Side-chain chemistry of a nanobody against a DUF2147 protein

The target is a DUF2147 domain-containing protein from Pseudomonadota. Its sequence is: MRFYCLALLAALPAAAHAAEPITGQWVTKEAKAIVTIAPCGGGLLCGKVTKALKPFTEGNGLDIRNPDPALRTRPIVGLTILSGFKDTGRDWRGRIYNPEEGRDYRSILRRLPDGSLEVKGCWGIFCQTQNWKAVR

The site spans strands and loops. The target's Trp123, Ile125 and Phe126 form a hydrophobic patch, while Ile96, Tyr105, Gln128 and Gln130 offer a mixed strand surface. Its loops add the charges of Lys29, Glu58, Arg65 and Glu100.

The binder is a nanobody, starting from this sequence: EVQLVESGGGLVQPGRSLTLSCAASGFTVSSYLNGWYRQAPGKQRELVAAIYGGITEYADSVKGRFTISRDNAKNSIYLQMNSLRPEDTALYYCARIDEVMSTLEDIVWGQGTQVTVSS

Folding the sequences together gives this model.
């Protein structure tokens, strides 16, 4: 009359958690542009430059630094610079393209409690963070 | 005035080694993310190595062959380049990188030093 008590460690169900929404319009660092984040299929979010607030450094508003010569005549206004952002439960992860450099980076987006957007871009283990303000 | 002065470039045979040096003035190198960029003819500048604190990072094309280092007493950064290949032929720039996602105009550049790898 002695039972082995297999204590089933009932893992508490982890509450499924969606990251805070990031759709909408955002003013980039130094108020250079407005980026609009919206669904782009497959449960992903993408962001387009929808307005230039300041002149871009060079190129008459064209994507002249793109590594692909065929893409260098694209206007920056209308360009997708945030691509493939997937909800991880804590944040959104995808890629960011910087047309003033012609480079893309691994990127993490997170809505902050003050309503701003934390925008992180990484080269390997080195990351930089910008805060973009909501438009309204 | 912030300045970066590169030296140590030259013509070397494939498989050989070269050390690039970068003397900084007007700022303390240990306080910034610094790196080496290179630009081959007709190509965009690419970041190949970076250092901040005791942490380093490399582009995949140079991992295992290049080593970035810093000497705080000399306010200098270095790039040790081993097992050089013809594809490493480029103008090499020392840079102070304020932000990873900067415009090229926001980066503080040196004038560059040429590395040519050929037989």
């Amino acid at each position: 009359m002695r039972f082995y008590c297999l204590a089933l460690l009932a893992a508490l169900p982890a509450a499924a958690h969606a990251a805070e929404p990031i759709t909408g319009q955002w003013v980039t660092k130094e108020a250079k542009a407005i980026v609009t984040i919206a669904p782009c299929g497959g449960g992903l979010l993408c962001g387009k430059v929808t307005k230039a607030l300041k002149p871009f450094t060079e190129g008459n508003g064209l994507d002249i630094r793109n590594p692909d010569p065929a893409l260098r005549t694209r206007p920056i206004v209308g360009l997708t610079i945030l691509s493939g952002f997937k909800d991880t439960g804590r944040d959104w992860r995808g890629r960011i393209y910087n047309p003033e450099e012609g480079r893309d980076y691994r990127s993490i987006l997170r809505r902050l409690p003050d309503g701003s957007l934390e925008v992180k871009g990484c080269w390997g283990i080195f990351c930089q963070t910008q805060n973009w303000k909501a438009v309204r | 005035e912030v300045q970066l002065v590169e030296s140590g470039g030259g013509l070397v045979q494939p498989g050989r080694s070269l050390t690039l040096s970068c003397a900084a003035s007007g700022f303390t190198v240990s306080s910034y993310l610094n790196g080496w960029y290179r630009q081959a003819p007709g190509k965009q500048r690419e970041l190949v190595a970076a250092i901040y604190g005791g942490i380093t990072e490399y582009a995949d094309s140079v991992k295992g062959r290049f080593t970035i280092s810093r000497d705080n007493a000399k306010n200098s950064i270095y790039l040790q380049m081993n097992s050089l290949r013809p594809e490493d032929t480029a103008l090499y720039y020392c840079a102070r990188i304020d932000e990873v996602m900067s415009t090229l105009e926001d980066i503080v550049w040196g004038q560059g030093t040429q590395v040519t790898v050929s037989s």

Numbering is sequential along each chain, without an antibody scheme. All structures and binding outcomes here come from computation, not measurement. Each design is compared with the baseline, the best design so far.

We begin with E99Q in CDR3, where the binder's Glu99 forms a salt bridge with target Lys29 and rests against Gln128. Per the model, this probably leaves recognition intact, and the baseline stays. Gln99 keeps only the Gln128 contact, suggesting that the salt bridge is dispensable.

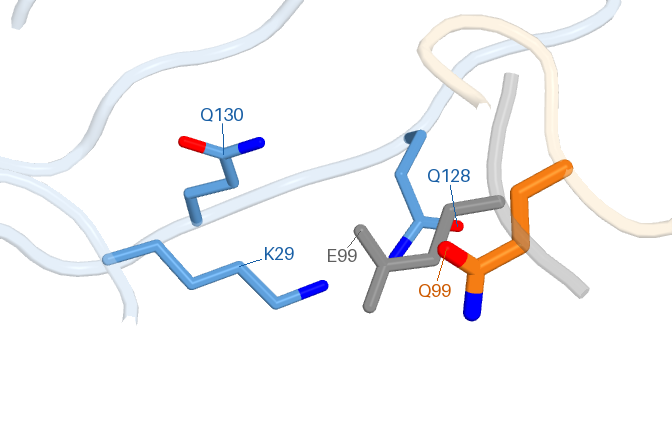
E99Q beside target Lys29, Gln128 and Gln130, with the old side chain gray, the new one orange and target residues blue. In every panel, a dashed line is a polar contact in that particular model; the discussion ignores those that don't recur across predictions.

A59P changes a CDR2 alanine that just grazes target Trp123. Computed against the baseline, the outcome is strongly negative for binding. No reliable pose emerges. Proline restricts the backbone and removes its amide hydrogen, so it may distort the binder locally.

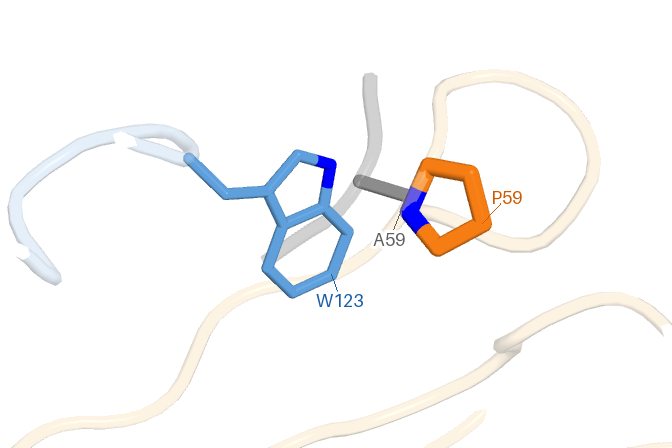
A59P beside target Trp123.

A50W replaces a CDR2 alanine lying against target Trp123 and Phe126. With this mutation, predicted affinity falls sharply. The model cannot place the binder confidently, probably because an indole has no room against those rings.

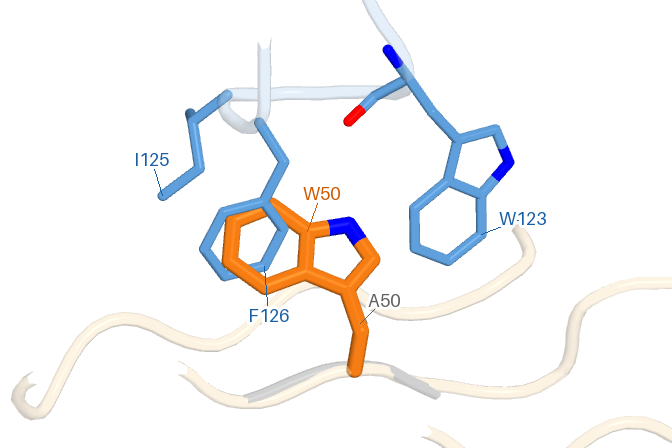
A50W laid onto the baseline pose, with target Trp123, Ile125 and Phe126.

Y52F removes the hydroxyl from a CDR2 tyrosine that contacts target Phe126. The model suggests that recognition is preserved, and the baseline is unchanged. Phe52 still meets Phe126, so the hydroxyl appears unnecessary for this contact.

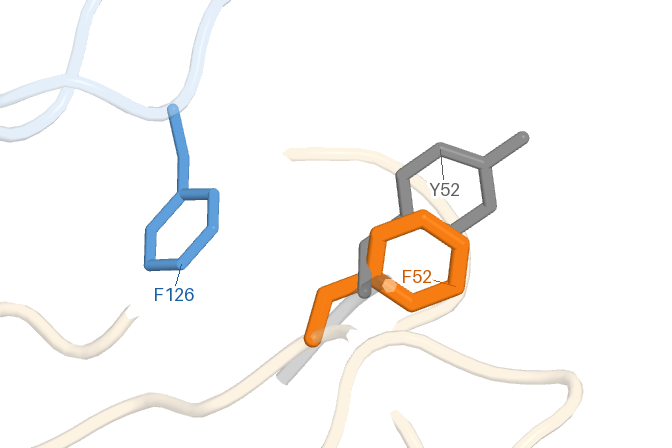
Y52F beside target Phe126.

M101S shortens a CDR3 methionine that touches target Ile96, Tyr105, Gly121 and Gln130, and whose backbone hydrogen-bonds to Asn98. The computed outcome is negative for binding. The pose becomes uncertain; serine is presumably too short and polar to cover the same surface.

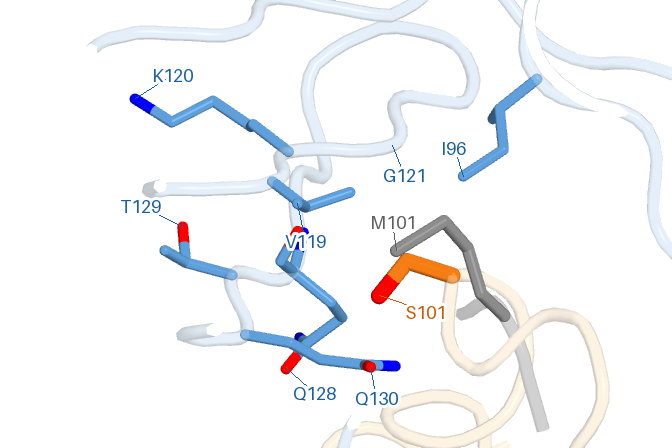
M101S with target Ile96, Gly121, Gln128 and Gln130.

E57Y replaces a CDR2 glutamate lying along target Trp123, Gly124 and Phe126. Here modelled affinity drops steeply, and no dependable pose remains. An aromatic ring might seem suited to aromatic neighbours, but it may be too bulky for this space.

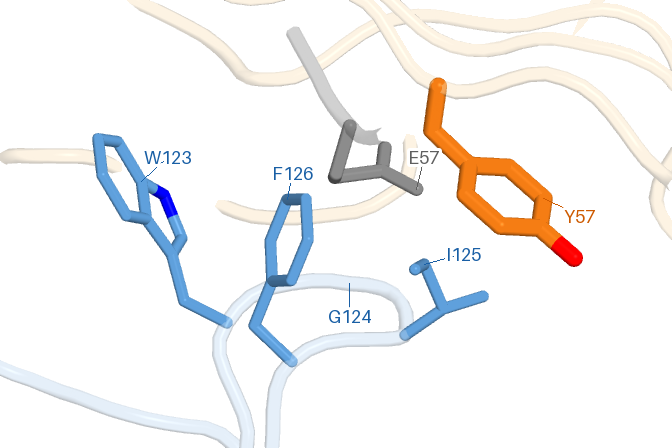
E57Y beside target Trp123 through Phe126.

V100Y enlarges a CDR3 valine that contacts target Tyr105, Phe126 and Gln128, with a hydrogen bond from its backbone to Tyr105. Per the model, this probably impairs recognition severely. There is no trustworthy pose to inspect, but crowding by the ring is a plausible cause.

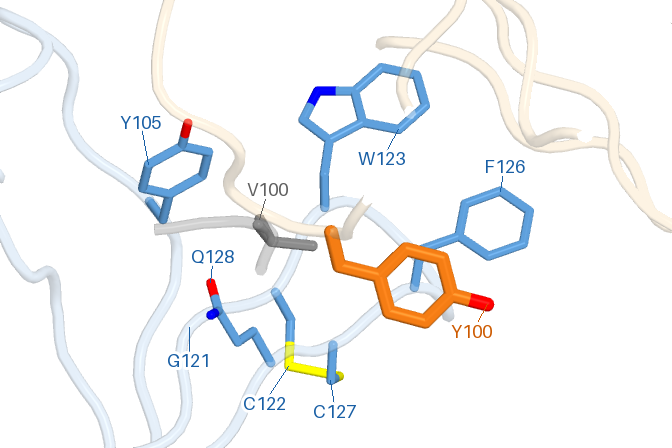
V100Y with target Tyr105, Trp123, Phe126 and Gln128.

E99S returns to the binder glutamate that meets target Lys29 and Gln128. Relative to the baseline, computed binding is worse, and the pose is unresolved. Since neutral glutamine is tolerated, the likelier problem is that serine lacks the reach to lie against Gln128.

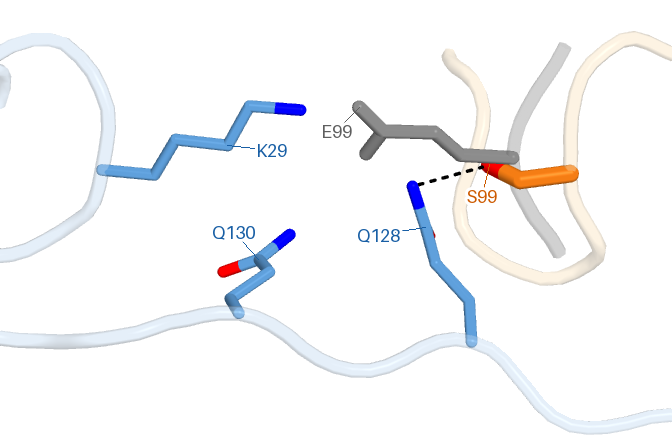
E99S beside target Lys29, Gln128 and Gln130.

I55G removes a CDR2 side chain that rests on target Ile125 and Phe126. With this change, predicted affinity climbs, and the design becomes the baseline. Gly55 hardly contacts either residue. In the binder's framework, Leu47 gains target Arg103, while Gln44 reaches Arg72 and moves its hydrogen bond from the backbone of Arg65 to that of Ile64. Less bulk, or more backbone freedom, may let the whole nanobody settle better.

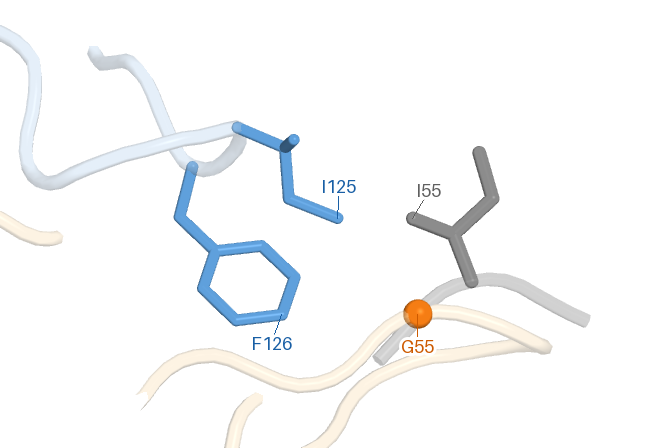
I55G beside target Ile125 and Phe126.

V100I adds a carbon to the binder valine, which now touches target Tyr105, Phe126 and Cys127. The model indicates that this probably enhances recognition, and the mutation is carried forward. Ile100 lies against Tyr105 and Phe126, and the backbone hydrogen bond to Tyr105 passes from binder position 100 to Met101. A modest aliphatic extension seems to fit where tyrosine does not.

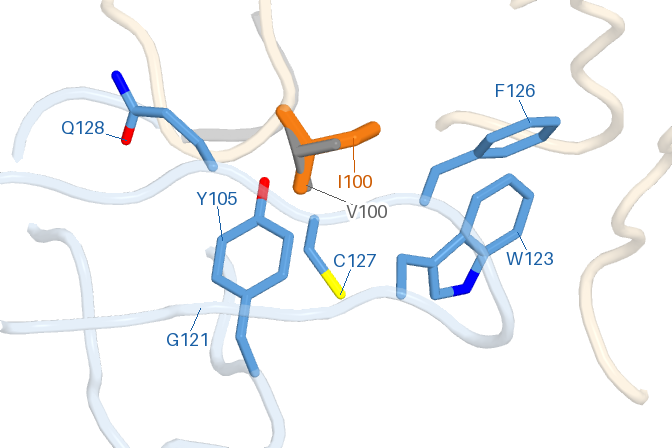
V100I with target Tyr105, Trp123, Phe126 and Cys127.

T103S takes a methyl group from a CDR3 threonine that contacts target Glu100. The computed outcome is positive for binding, giving a new baseline. Ser103 keeps that contact, and binder Leu104 gains a backbone-to-backbone hydrogen bond with Glu100. Target Gln128 loses a hydrogen bond to binder Glu99 but bonds to the backbones of Ile100 and Met101. Removing the branch may let CDR3 align its backbone better.

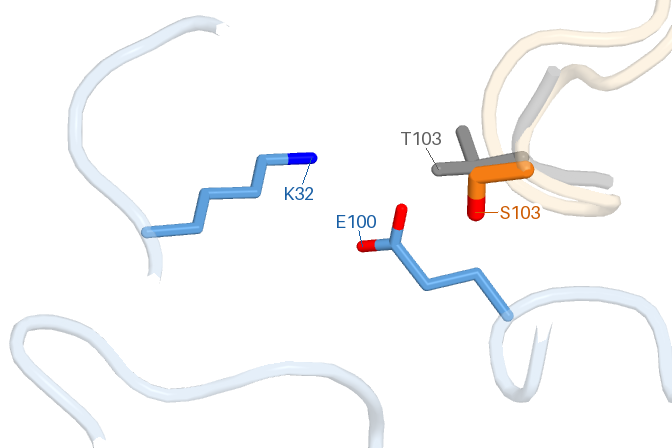
T103S beside target Lys32 and Glu100.

E57L replaces the binder glutamate that now runs along target Trp123 through Phe126 and hydrogen-bonds to the Ile125 backbone. With leucine here, expected affinity plunges. Leu57 touches only Trp123 and Phe126 and cannot form the bond. Taken with E57Y, this suggests that glutamate's slim shape and polar tip suit this loop better than hydrophobic bulk.

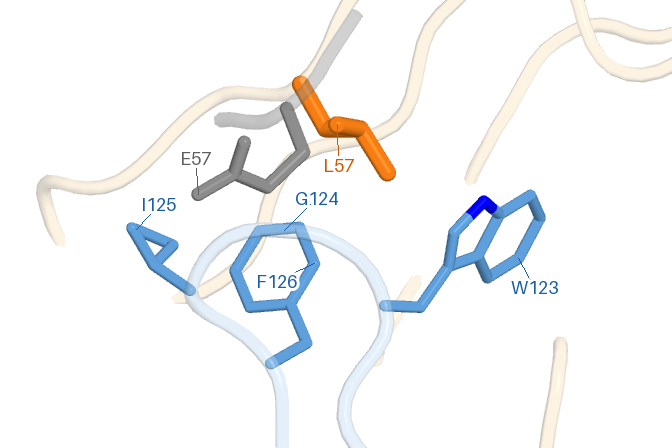
E57L beside target Trp123 through Phe126.

M101S is now made in the current baseline, where the binder methionine spans target Ile96, Asn98, Tyr105, Gly121, Gln128 and Gln130. Per the model, recognition is probably greatly impaired. Again no convincing pose forms, consistent with methionine serving as an anchor.

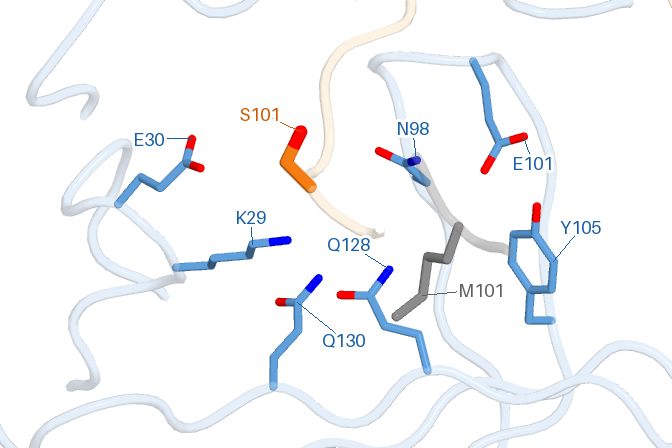
M101S laid onto the baseline pose, with target Asn98, Tyr105, Gln128 and Gln130.

G55W puts a large ring where the binder glycine only brushes target Ile125 and Phe126. Computed against the baseline, the outcome is negative for binding. Trp55 contacts both, but binder Ile100 loses target Cys127 and its hydrogen bond to Gln128, and Met101 loses Asn98. Bulk here apparently gains local contact at the expense of CDR3.

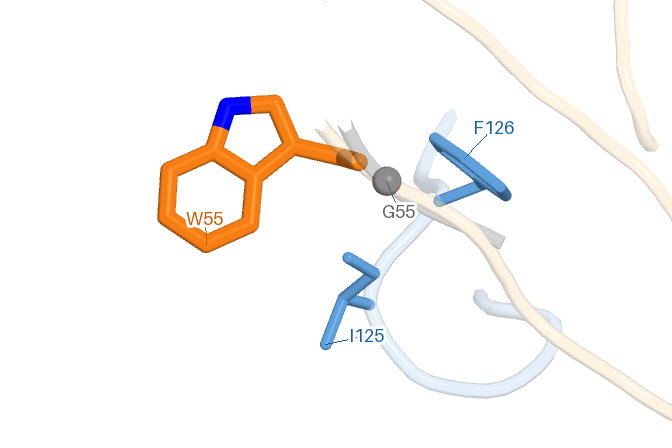
G55W beside target Ile125 and Phe126.

E105R reverses the charge of a CDR3 glutamate near the similarly charged target Glu58. With this mutation, predicted affinity is preserved, and the baseline keeps glutamate. Arg105 only skims Glu58, so the pair may be too loosely engaged for charge to matter.

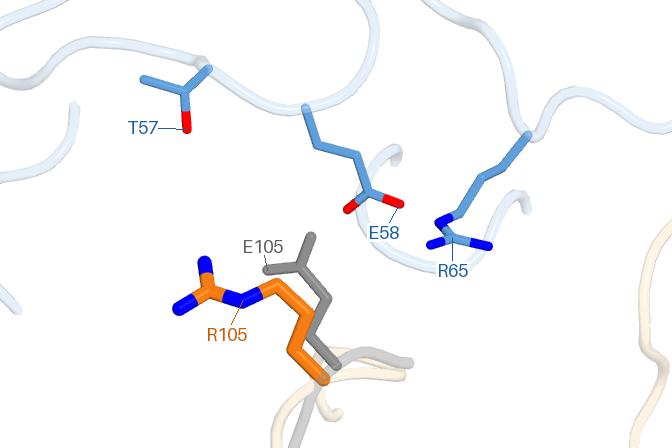
E105R with target Thr57, Glu58 and Arg65.

E99Q is repeated in this baseline, where binder Glu99 still pairs with target Lys29 and touches Gln128. The model suggests that recognition stays about the same, and the mutation is not kept. Gln99 retains Gln128 without the salt bridge, again pointing to length over charge.

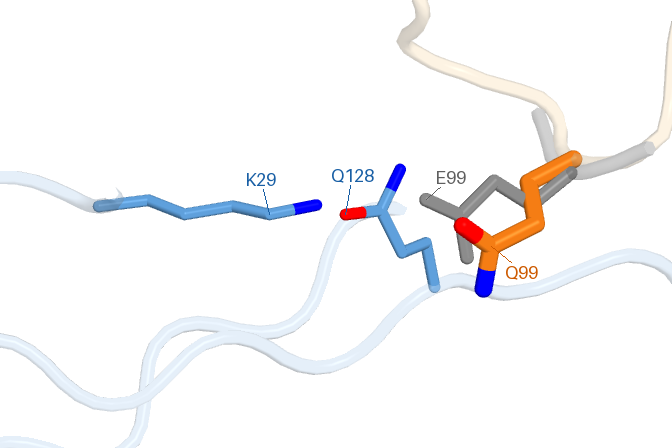
E99Q beside target Lys29 and Gln128.

S103I places a branched hydrophobic residue where the binder serine meets target Glu100. The computed outcome is strongly negative for binding. The pose shifts: Ile103 now touches target Thr28 and Ile81, and binder Gln44 loses Ile64, Arg65 and Arg72. The order of serine, threonine, then isoleucine suggests that this spot prefers a small, polar side chain.

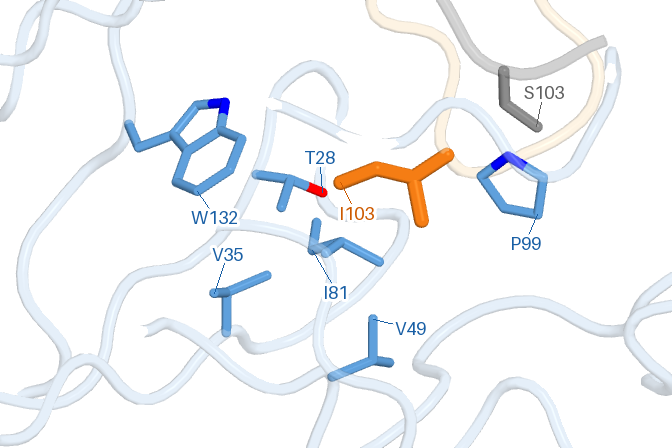
S103I with the old binder laid onto the new pose, near target Thr28, Ile81, Pro99 and Trp132.

The best design overall is I55G+V100I+T103S, which ranks far above the start in predicted binding and has a confidently modelled interface. Its sequence is: EVQLVESGGGLVQPGRSLTLSCAASGFTVSSYLNGWYRQAPGKQRELVAAIYGGGTEYADSVKGRFTISRDNAKNSIYLQMNSLRPEDTALYYCARIDEIMSSLEDIVWGQGTQVTVSS

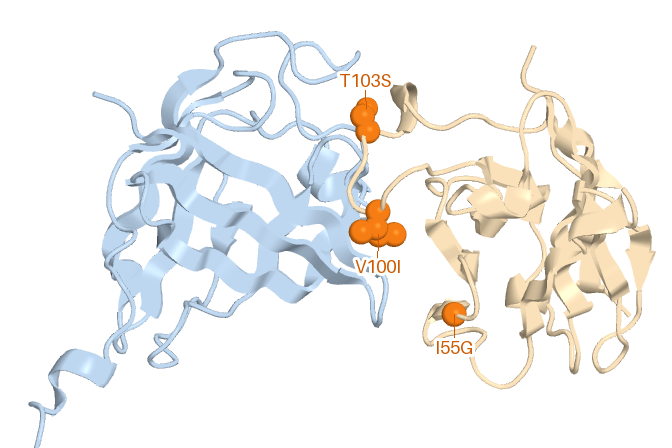
The final complex, with the target pale blue, the binder pale orange and side chains that differ from the start as orange spheres.

For this target, the predictions favor a CDR3 that lays Ile100 and Met101 against the strand surface around target Tyr105 and Gln128, supported by backbone hydrogen bonds. Binder position 100 does best with a medium aliphatic side chain, 101 with a long hydrophobic one, and 103 with a small polar one. Position 99 seems to need reach more than charge, and position 105 tolerates either charge.

Around target Trp123 and Phe126, the modelled interface uses binder Leu33 and Leu47, a small residue at 50, an aromatic ring at 52 and glutamate at 57, with glycine preferred at 55. The predictions argue against proline at 59, serine at 99 or 101, tyrosine or leucine at 57, large rings at 50 or 100, and bulk at 55 or 103.